The target is a DUF4440 domain-containing protein from Maricaulis.

Target sequence: MHPGTLMNALTALTLTATPAMAQETAVEAILQADRDFAAMAAETGPGPAFEAYMDDVDGRLIRGTADALVGSAEIRGAFDAWPEGILLHWEPLEGFASEGGDFGVTWGLWSLHPDGDRASAPAGRGTYVTVWRQDEAGNWRGLLDMGTNDPSYRPEAPEADSQSAPEDD

Starting nanobody, numbered sequentially along the chain: QVQLVESGGGLVQPGGSLRLSCVDSRSIYNYLFMNWYRQAPGKERELVAALSNSGKERYADSVKGRFTISRDNAKNTVYLQMRDLKPEDTAVYYCNLIDSETFLPGPWGQGTQVTVSS

A model of the two together, with the target as the first chain:
């Protein structure tokens, strides 16, 4: 007499690829792309990083009331006048993506450190938003990057006043 | 319209001194970086000195110890004090200020000529 086979129907719940899974995968990808973008900016300066990550043709950089810069070459050029060794730091806090998983948004906080040291008091800080689009090669590219300044923040640097220093003539 | 005016150039003997001024109609608190550049004939424009709005100073190696950048907020003026001038310092000097809100440089002015006689 064989003991009866356990008749419990274990229903294997099989998850197929769904729009929600594509969306979550895209969110993870754009958060990582944004971290990689910030890491490149820390290593090379912001000019080369923005050129590499912003879409070559349709990428837009927008700040304040200035006209948008359009395309990766023009965006790169905005940083040509910046001193070297500056750290423009940012970190995404959240990401959102389309159901199709080829378009999304990251946002977070930015800070700028003229001495290149993340621990130093920033010369400016605020929030940013980056819109991401996946290109035909499957790479994530910045379509629109917009930042704002924290209006309550002022750098602590005092006015330069050489009279306070001893003369060494 | 925003206007940057450089001044203070001139003809000077080697070893001499000049102080350049850059005046803007807006408060210099509106700027992230306040920079001096120079361009000699046939050469590319180069950064000479930079001052951040947080007070960090930077200098090209060729001018360290001889040039000092500073600002006077009450006069909306950025200065470049040049000492121990050398013939290789001969150039047109430009200031360019990076807006703290837009991160963009302003337009380039005409500059001020510095000539060090050799």
């Amino acid at each position: 007499m064989h003991p009866g086979t356990l008749m419990n129907a274990l229903t294997a719940l099989t998850l197929t690829a769904t729009p929600a899974m594509a969306q979550e995968t895209a969110v993870e990808a754009i958060l990582q792309a944004d971290r990689d973008f910030a890491a490149m900016a820390a290593e090379t300066g912001p000019g080369p990083a923005f050129e590499a990550y912003m879409d070559d043709v349709d990428g837009r950089l927008i700040r304040g009331t200035a006209d948008a810069l359009v395309g990766s070459a023009e965006i790169r050029g905005a940083f040509d006048a910046w001193p070297e060794g500056i750290l423009l730091h940012w970190e995404p806090l959240e990401g959102f993506a389309s159901e199709g998983g080829d378009f999304g948004v990251t946002w977070g906080l930015w800070s700028l450190h003229p001495d290149g040291d993340r621990a130093s008091a920033p010369a400016g800080r605020g929030t940013y938003v980056t819109v991401w689009r996946q290109d035909e090669a499957g790479n994530w590219r910045g379509l629109l990057d917009m930042g704002t300044n924290d209006p309550s923040y002022r750098p602590e640097a005092p006015e330069a006043d050489s009279q306070s220093a001893p003369e060494d003539d | 319209q925003v206007q940057l005016v450089e001044s203070g150039g001139g003809l000077v003997q080697p070893g001499g001194s000049l102080r350049l001024s850059c005046v803007d109609s807006r408060s210099i608190y509106n700027y992230l970086f306040m920079n001096w550049y120079r361009q000699a004939p046939g050469k590319e424009r180069e950064l000479v000195a930079a001052l951040s709005n947080s007070g960090k100073e930077r200098y090209a190696d060729s001018v360290k110890g001889r040039f000092t950048i500073s600002r006077d907020n009450a006069k909306n003026t950025v200065y470049l004090q040049m000492r121990d001038l050398k013939p290789e310092d001969t150039a047109v000097y430009y200031c360019n200020l990076i807006d703290s809100e837009t991160f963009l440089p302003g337009p380039w002015g005409q500059g001020t000529q510095v000539t060090v006689s050799s």

The structures and binding effects described here are computed estimates, and none has been measured.

The first trial changes Thr102 to Gly and Pro105 to Val in CDR3, and the predicted bond with the target is much weaker than in the starting design. Thr102 originally rests against the target's Arg63 and Ala66, and Pro105 against its Ala81. The variant cannot be placed reliably. Adding a glycine while removing a proline may leave the loop too flexible.

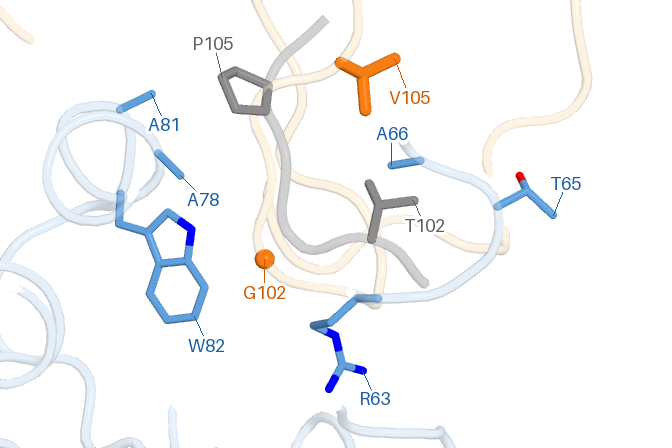
Thr102 to Gly and Pro105 to Val, overlaid on the earlier pose, with old side chains gray, new ones orange and target residues, including Arg63, Ala66 and Ala81, blue. Each close-up shows one of several predicted models, with close polar atoms joined by dashes; the discussion ignores those that don't recur across predictions.

Should Thr102 go to Gln and Phe103 to Glu, recognition is expected to deteriorate sharply. Phe103 lies against the target's Arg63, Trp82 and Trp110, and its backbone hydrogen-bonds to Trp82. Again no dependable pose emerges. A carboxylate is probably a poor substitute for a ring among tryptophans, though Gln102 may contribute.

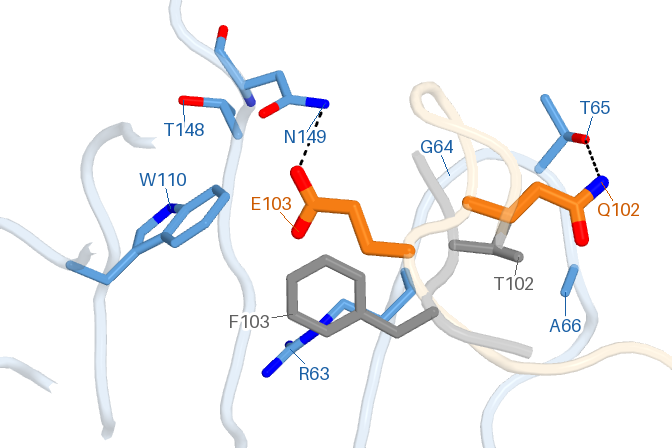
Thr102 to Gln and Phe103 to Glu, with target Arg63, Ala66 and Trp110.

The variant with Phe33 to Asn and Ser100 to Phe is modelled as a badly compromised binder, with no trustworthy placement. In the starting design, Phe33 of CDR1 covers the target's Trp82, Pro83 and Ile86, while the Ser100 backbone hydrogen-bonds to target Asn149. A small polar amide would cover that hydrophobic patch poorly.

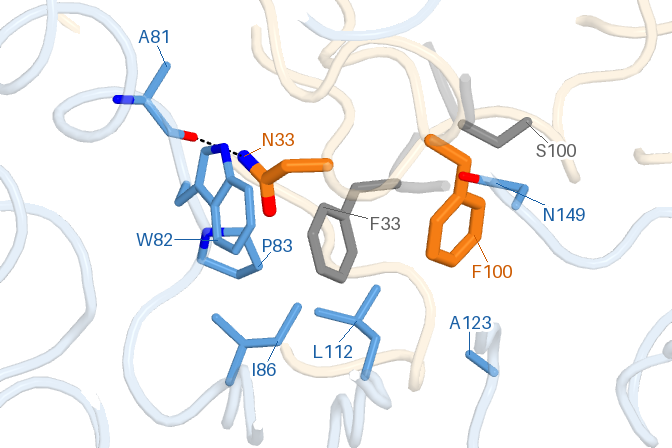
Phe33 to Asn and Ser100 to Phe, with target Trp82, Pro83, Ile86 and Asn149.

With Lys56 to Tyr and Arg58 to Lys in CDR2, the computed bond is stronger, and this variant becomes the current lead. Tyr56 meets the same target residues as the lysine, Pro114 and Asp115, and its flat ring may suit the proline better. Arg58 hydrogen-bonds to the target backbone at Glu84, Gly85 and Pro114, whereas Lys58 keeps only the Glu84 bond, so that wider network appears dispensable.

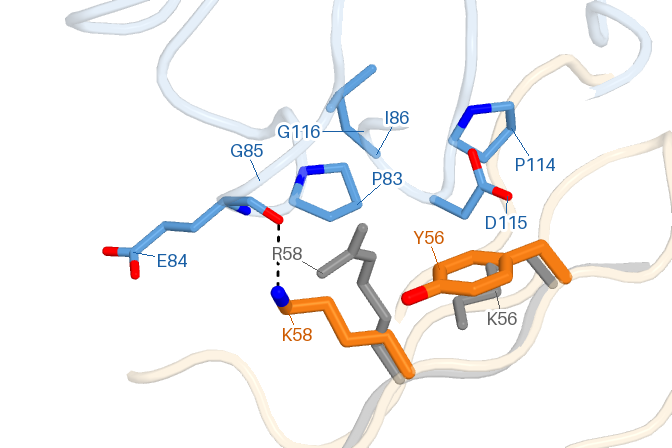
Lys56 to Tyr and Arg58 to Lys, with target Glu84, Gly85, Pro114 and Asp115.

Changing Asn96 to Glu and Phe103 to Leu should make recognition far poorer than in the current lead. Leu103 keeps the backbone bond to target Trp82 and touches Arg63, but misses Trp110 and Leu112, which the ring reaches in the lead. Glu96 presses on target Ala81, which the asparagine only grazes, while the binder's Tyr37 and Ile98 lose their packing there. Hydrophobicity alone may not suffice at 103, although a charge beside Ala81 could also hurt.

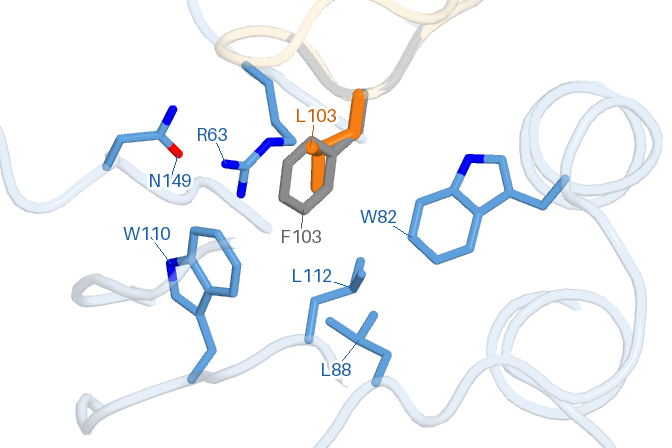
Phe103 to Leu, with target Arg63, Trp82, Trp110 and Leu112.

The variant carrying Ile28 to Leu and Ser54 to Thr is predicted to be an improved binder and takes over as the current lead. Neither residue at 28, in CDR1, holds a lasting contact. Thr54 sits on target Ala123 as the serine does, and the binder's Leu32 and Asn53 now pack there too. Lys58 settles against target Glu84, while Asn35 loses its bond to the target's Ala81 backbone. Snugger packing around Ala123 is a plausible cause, but neither substitution can be credited alone.

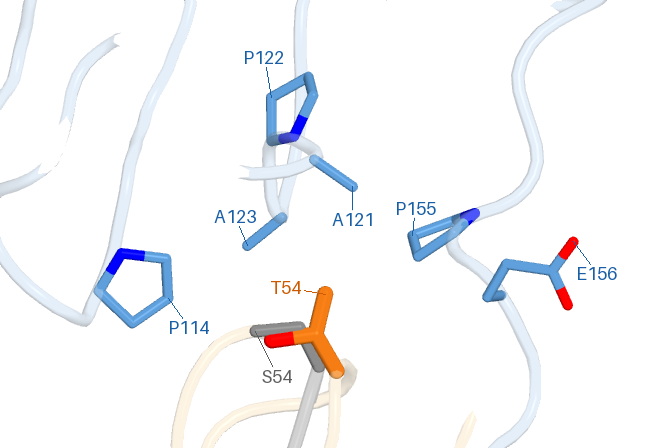
Ser54 to Thr, with target Pro122, Ala123 and Pro155.

In the variant with Leu104 to Glu and Pro105 to Lys, the modelled bond is far weaker. Leu104 leans on Ala78 in a target helix, whereas Glu104 leaves it and merely brushes Ala66. Lys105 still meets target Ala81, but the Glu101 backbone loses its bond to target Arg63. These alanines offer no partner for a charge, and removing the proline may loosen CDR3.

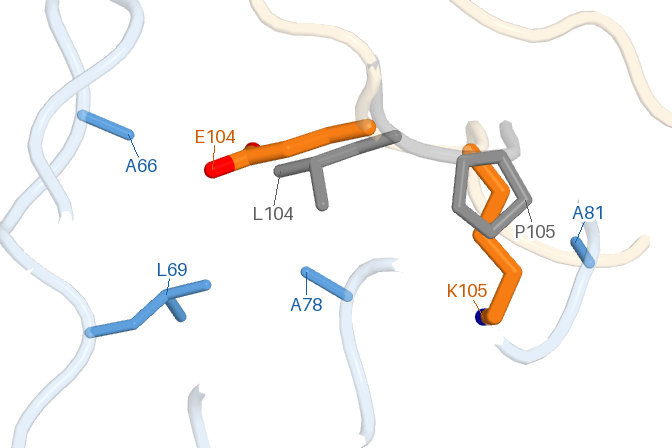
Leu104 to Glu and Pro105 to Lys, with target Ala66, Ala78 and Ala81.

If Thr54 goes to Phe and Tyr56 to Ala, predicted recognition falls steeply. Phe54 trades target Ala123 for Pro155, and the binder's Leu32 and Asn53 stop packing on Ala123 as well. Ala56 scarcely reaches target Pro114 and loses Asp115. CDR2 seems to fit better with a small residue at 54 and a large one at 56.

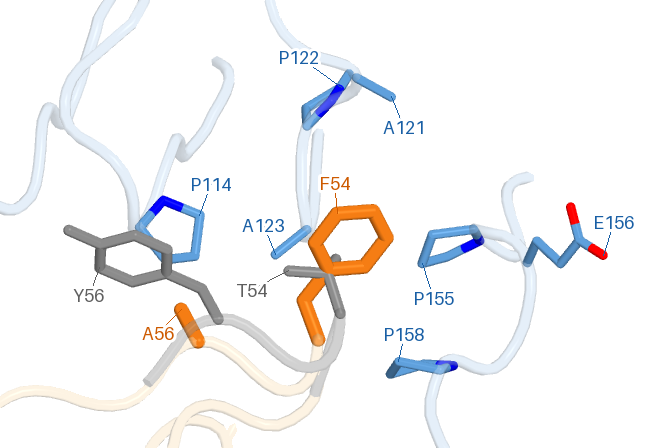
Thr54 to Phe and Tyr56 to Ala, with target Pro114, Ala123 and Pro155.

The variant with Tyr29 to Phe and Ser52 to Asn comes out as a severely compromised binder in the prediction. Position 29 has no persistent contact either way, and Asn52 touches target Pro114 as the serine does. The losses are nearby: Leu32 and Asn53 come off target Ala123, and Asn53 gives up its hydrogen bond to that residue's backbone. The loops may have been reshaped, but the contacts do not show which substitution is responsible.

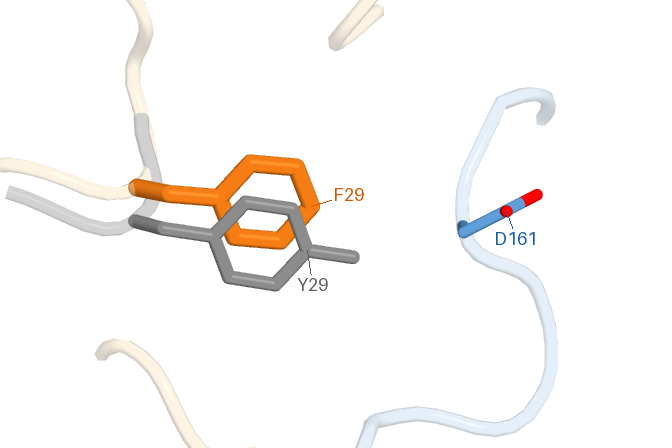
Tyr29 to Phe, with target Asp161.

With Phe33 to Leu and Ile98 to Phe, the bond is expected to be much weaker. In the lead, Phe33 spans the target's Trp82, Pro83, Ile86 and Pro114, while Leu33 reaches only Ile86 and Leu112. Phe98, in CDR3, moves onto target Ala81, Trp82 and Pro83, where the isoleucine hardly engages. The pose shifts, and the backbone bonds from Ser100 to target Asn149 and Glu101 to target Arg63 disappear. Supplying the ring from another loop apparently unseats the nanobody.

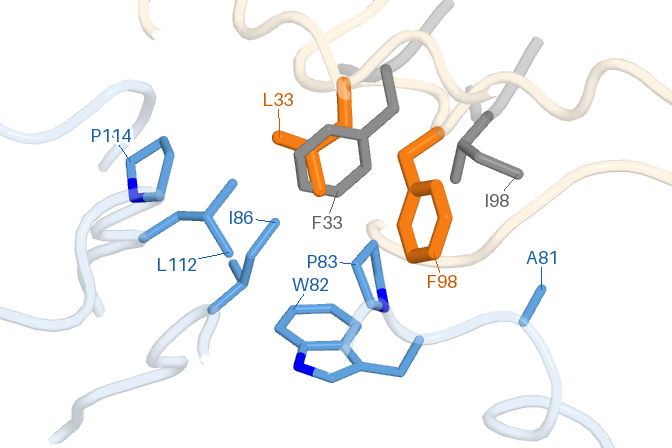
Phe33 to Leu and Ile98 to Phe, with target Ala81, Trp82, Pro83 and Ile86.

Should Phe33 go to Tyr and Ile98 to Leu, recognition is predicted to deteriorate. Tyr33 retains target Pro83, Ile86 and Pro114 and gains a hydrogen bond to the Pro114 backbone, but lets go of Trp82, which Leu98 now contacts. Satisfying the hydroxyl may draw the ring away from the tryptophan.

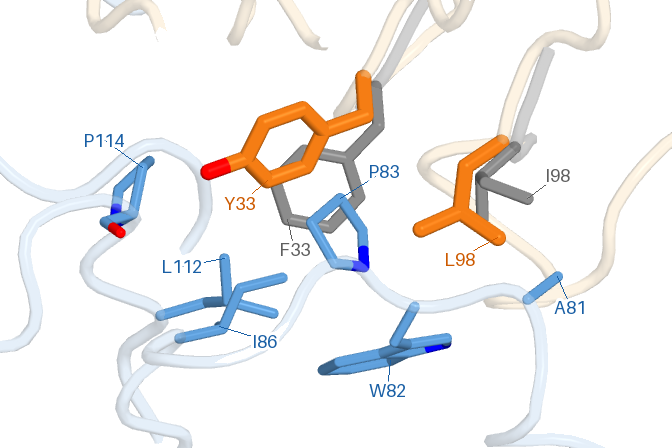
Phe33 to Tyr and Ile98 to Leu, with target Trp82, Pro83, Ile86 and Pro114.

The variant with Asn53 to Phe and Thr102 to Glu behaves in the model as a far poorer binder. Phe53 lies on target Pro155 and Ala157, but its ring cannot replace the asparagine's hydrogen bond to the Ala123 backbone. Glu102 gives up target Ala66 and only skims Arg63, despite their opposite charges. The binder's Phe33 also loses target Trp82, and Ser100 its bond to target Asn149, suggesting a broad disturbance.

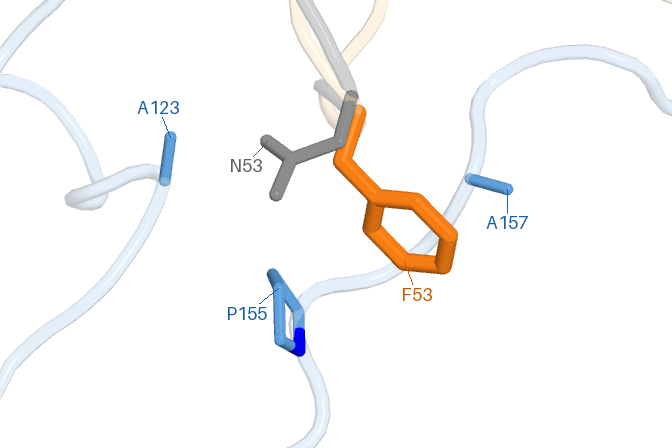
Asn53 to Phe, with target Ala123, Pro155 and Ala157.

With Leu32 to Asp and Asn35 to Val in CDR1, the computed bond is greatly weakened. Leu32 bridges target Leu112 and Ala123, while Asp32 keeps only Leu112, putting a charge against a nonpolar side chain. Val35 packs on target Pro83, which the asparagine touches lightly. The nanobody shifts, parting Phe33 from target Trp82 and Glu101 from target Arg63. The aspartate is the likelier cause on chemical grounds.

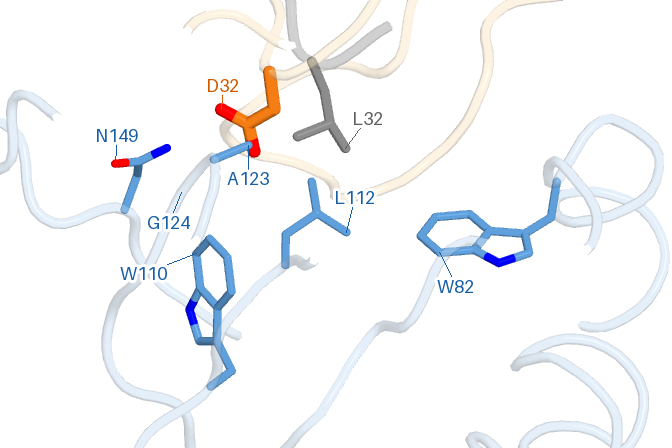
Leu32 to Asp, with target Leu112 and Ala123.

Changing Phe33 to Tyr and Pro105 to Glu is expected to impair recognition severely. Tyr33 again gains the bond to the target's Pro114 backbone and loses Trp82, while Glu105 stays on target Ala81. The drop exceeds that seen when Tyr33 accompanies Leu98, hinting that the proline matters for loop shape, although Leu98 may have softened the earlier loss.

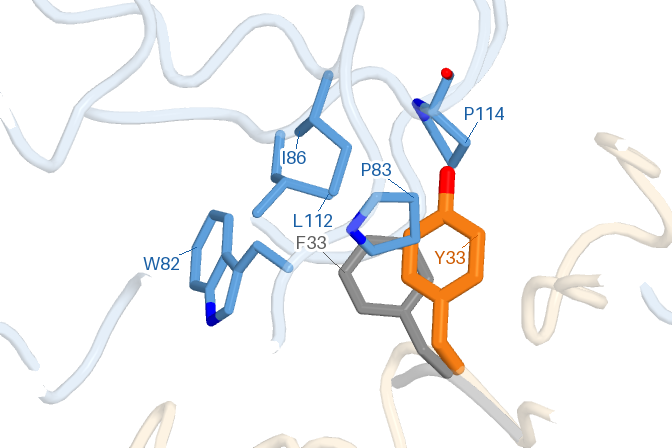
Phe33 to Tyr, with target Trp82, Pro83, Ile86 and Pro114.

The variant with Thr54 to Ser and Ser100 to Tyr is predicted to be roughly equivalent to the current lead, which stays in place. Ser54 touches target Ala123 and Pro155, though Leu32 and Asn53 lose their packing on Ala123. Tyr100 preserves the backbone bond to target Asn149 and adds packing on Gly124 and Asn149, so gains and losses may cancel. Position 100 can evidently hold a ring, which points toward Asn33 as the problem in the earlier pairing with Phe100.

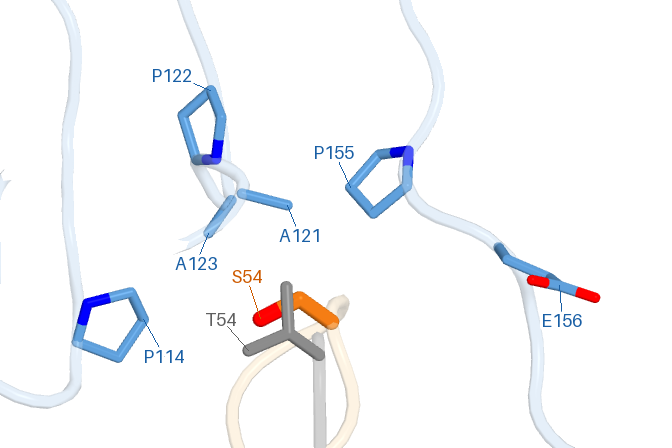
Thr54 to Ser, with target Ala123 and Pro155.

In the variant with Lys58 to Arg and Glu101 to Lys, the modelled bond is weaker. Arg58 keeps the packing on target Glu84 and adds a hydrogen bond to its backbone. Lys101 loses the backbone bond to target Arg63 and only grazes Asn149, and neighbouring Thr102 leaves target Ala66. Repulsion from Arg63 could explain this, though the return to Arg58 may also cost something.

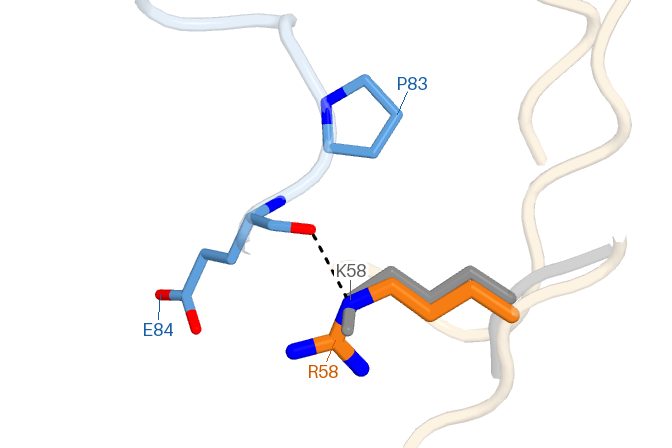
Lys58 to Arg, with target Pro83 and Glu84.

If Gly55 goes to Val and Phe103 to Ala, computed recognition deteriorates greatly. Position 55 makes only glancing contact with target Pro158 either way, though valine may strain the CDR2 turn. Ala103 holds on to target Trp82, backbone bond included, but loses Arg63 and Trp110, and Glu101 and Thr102 lose their original contacts too. As with Leu103, the backbone bond seems insufficient without the ring.

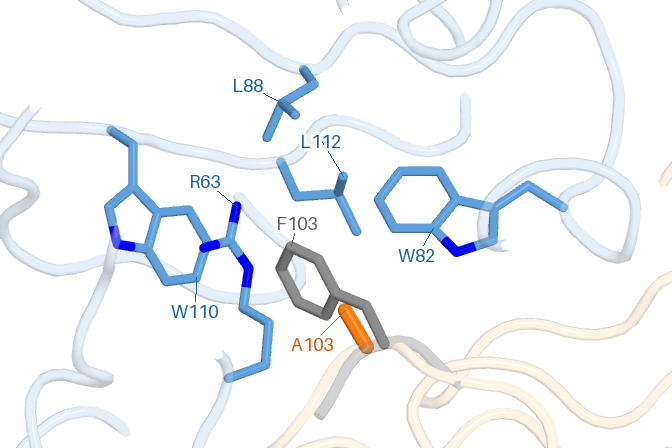
Phe103 to Ala, with target Arg63, Trp82 and Trp110.

The best design overall is the lead from the sixth trial, carrying Ile28 to Leu, Ser54 to Thr, Lys56 to Tyr and Arg58 to Lys. It is predicted to bind far better than the start, with a confidently modelled interface.

Final sequence: QVQLVESGGGLVQPGGSLRLSCVDSRSLYNYLFMNWYRQAPGKERELVAALSNTGYEKYADSVKGRFTISRDNAKNTVYLQMRDLKPEDTAVYYCNLIDSETFLPGPWGQGTQVTVSS

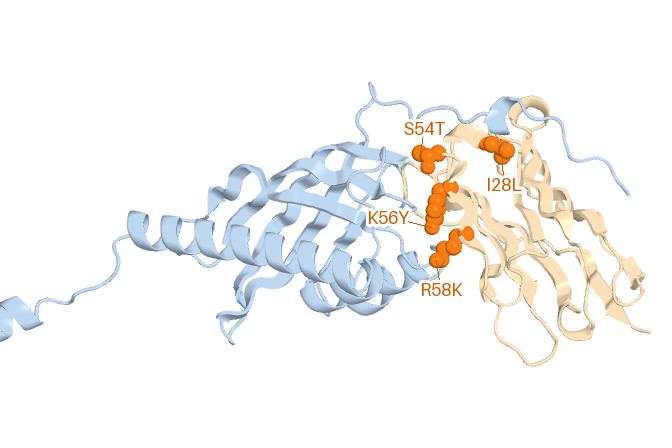
The final complex, with the target pale blue, the binder pale orange and side chains that differ from the start as orange spheres.

Bearing in mind that every substitution comes paired with another, the predictions favor phenylalanines at binder positions 33 and 103, on the hydrophobic surface formed by the target's Trp82, Pro83, Ile86 and Trp110. Around them they favor nonpolar Leu32 on target Leu112 and Ala123, Leu104 on target Ala78, and Pro105 on target Ala81. CDR3 does best with its backbone bonded to the target's Arg63, Trp82 and Asn149, keeping Glu101 and Thr102, while position 100 tolerates serine or tyrosine.

In CDR2, the favored arrangement is Asn53 bonded to the target's Ala123 backbone, a small threonine or serine at 54, Tyr56 over target Pro114 and Asp115, and Lys58 beside target Glu84. The predictions argue against new charges on the nonpolar patches, a positive residue at 101, extra bulk at 52 to 55, and replacing either central phenylalanine, even where the replacement offers a new hydrogen bond.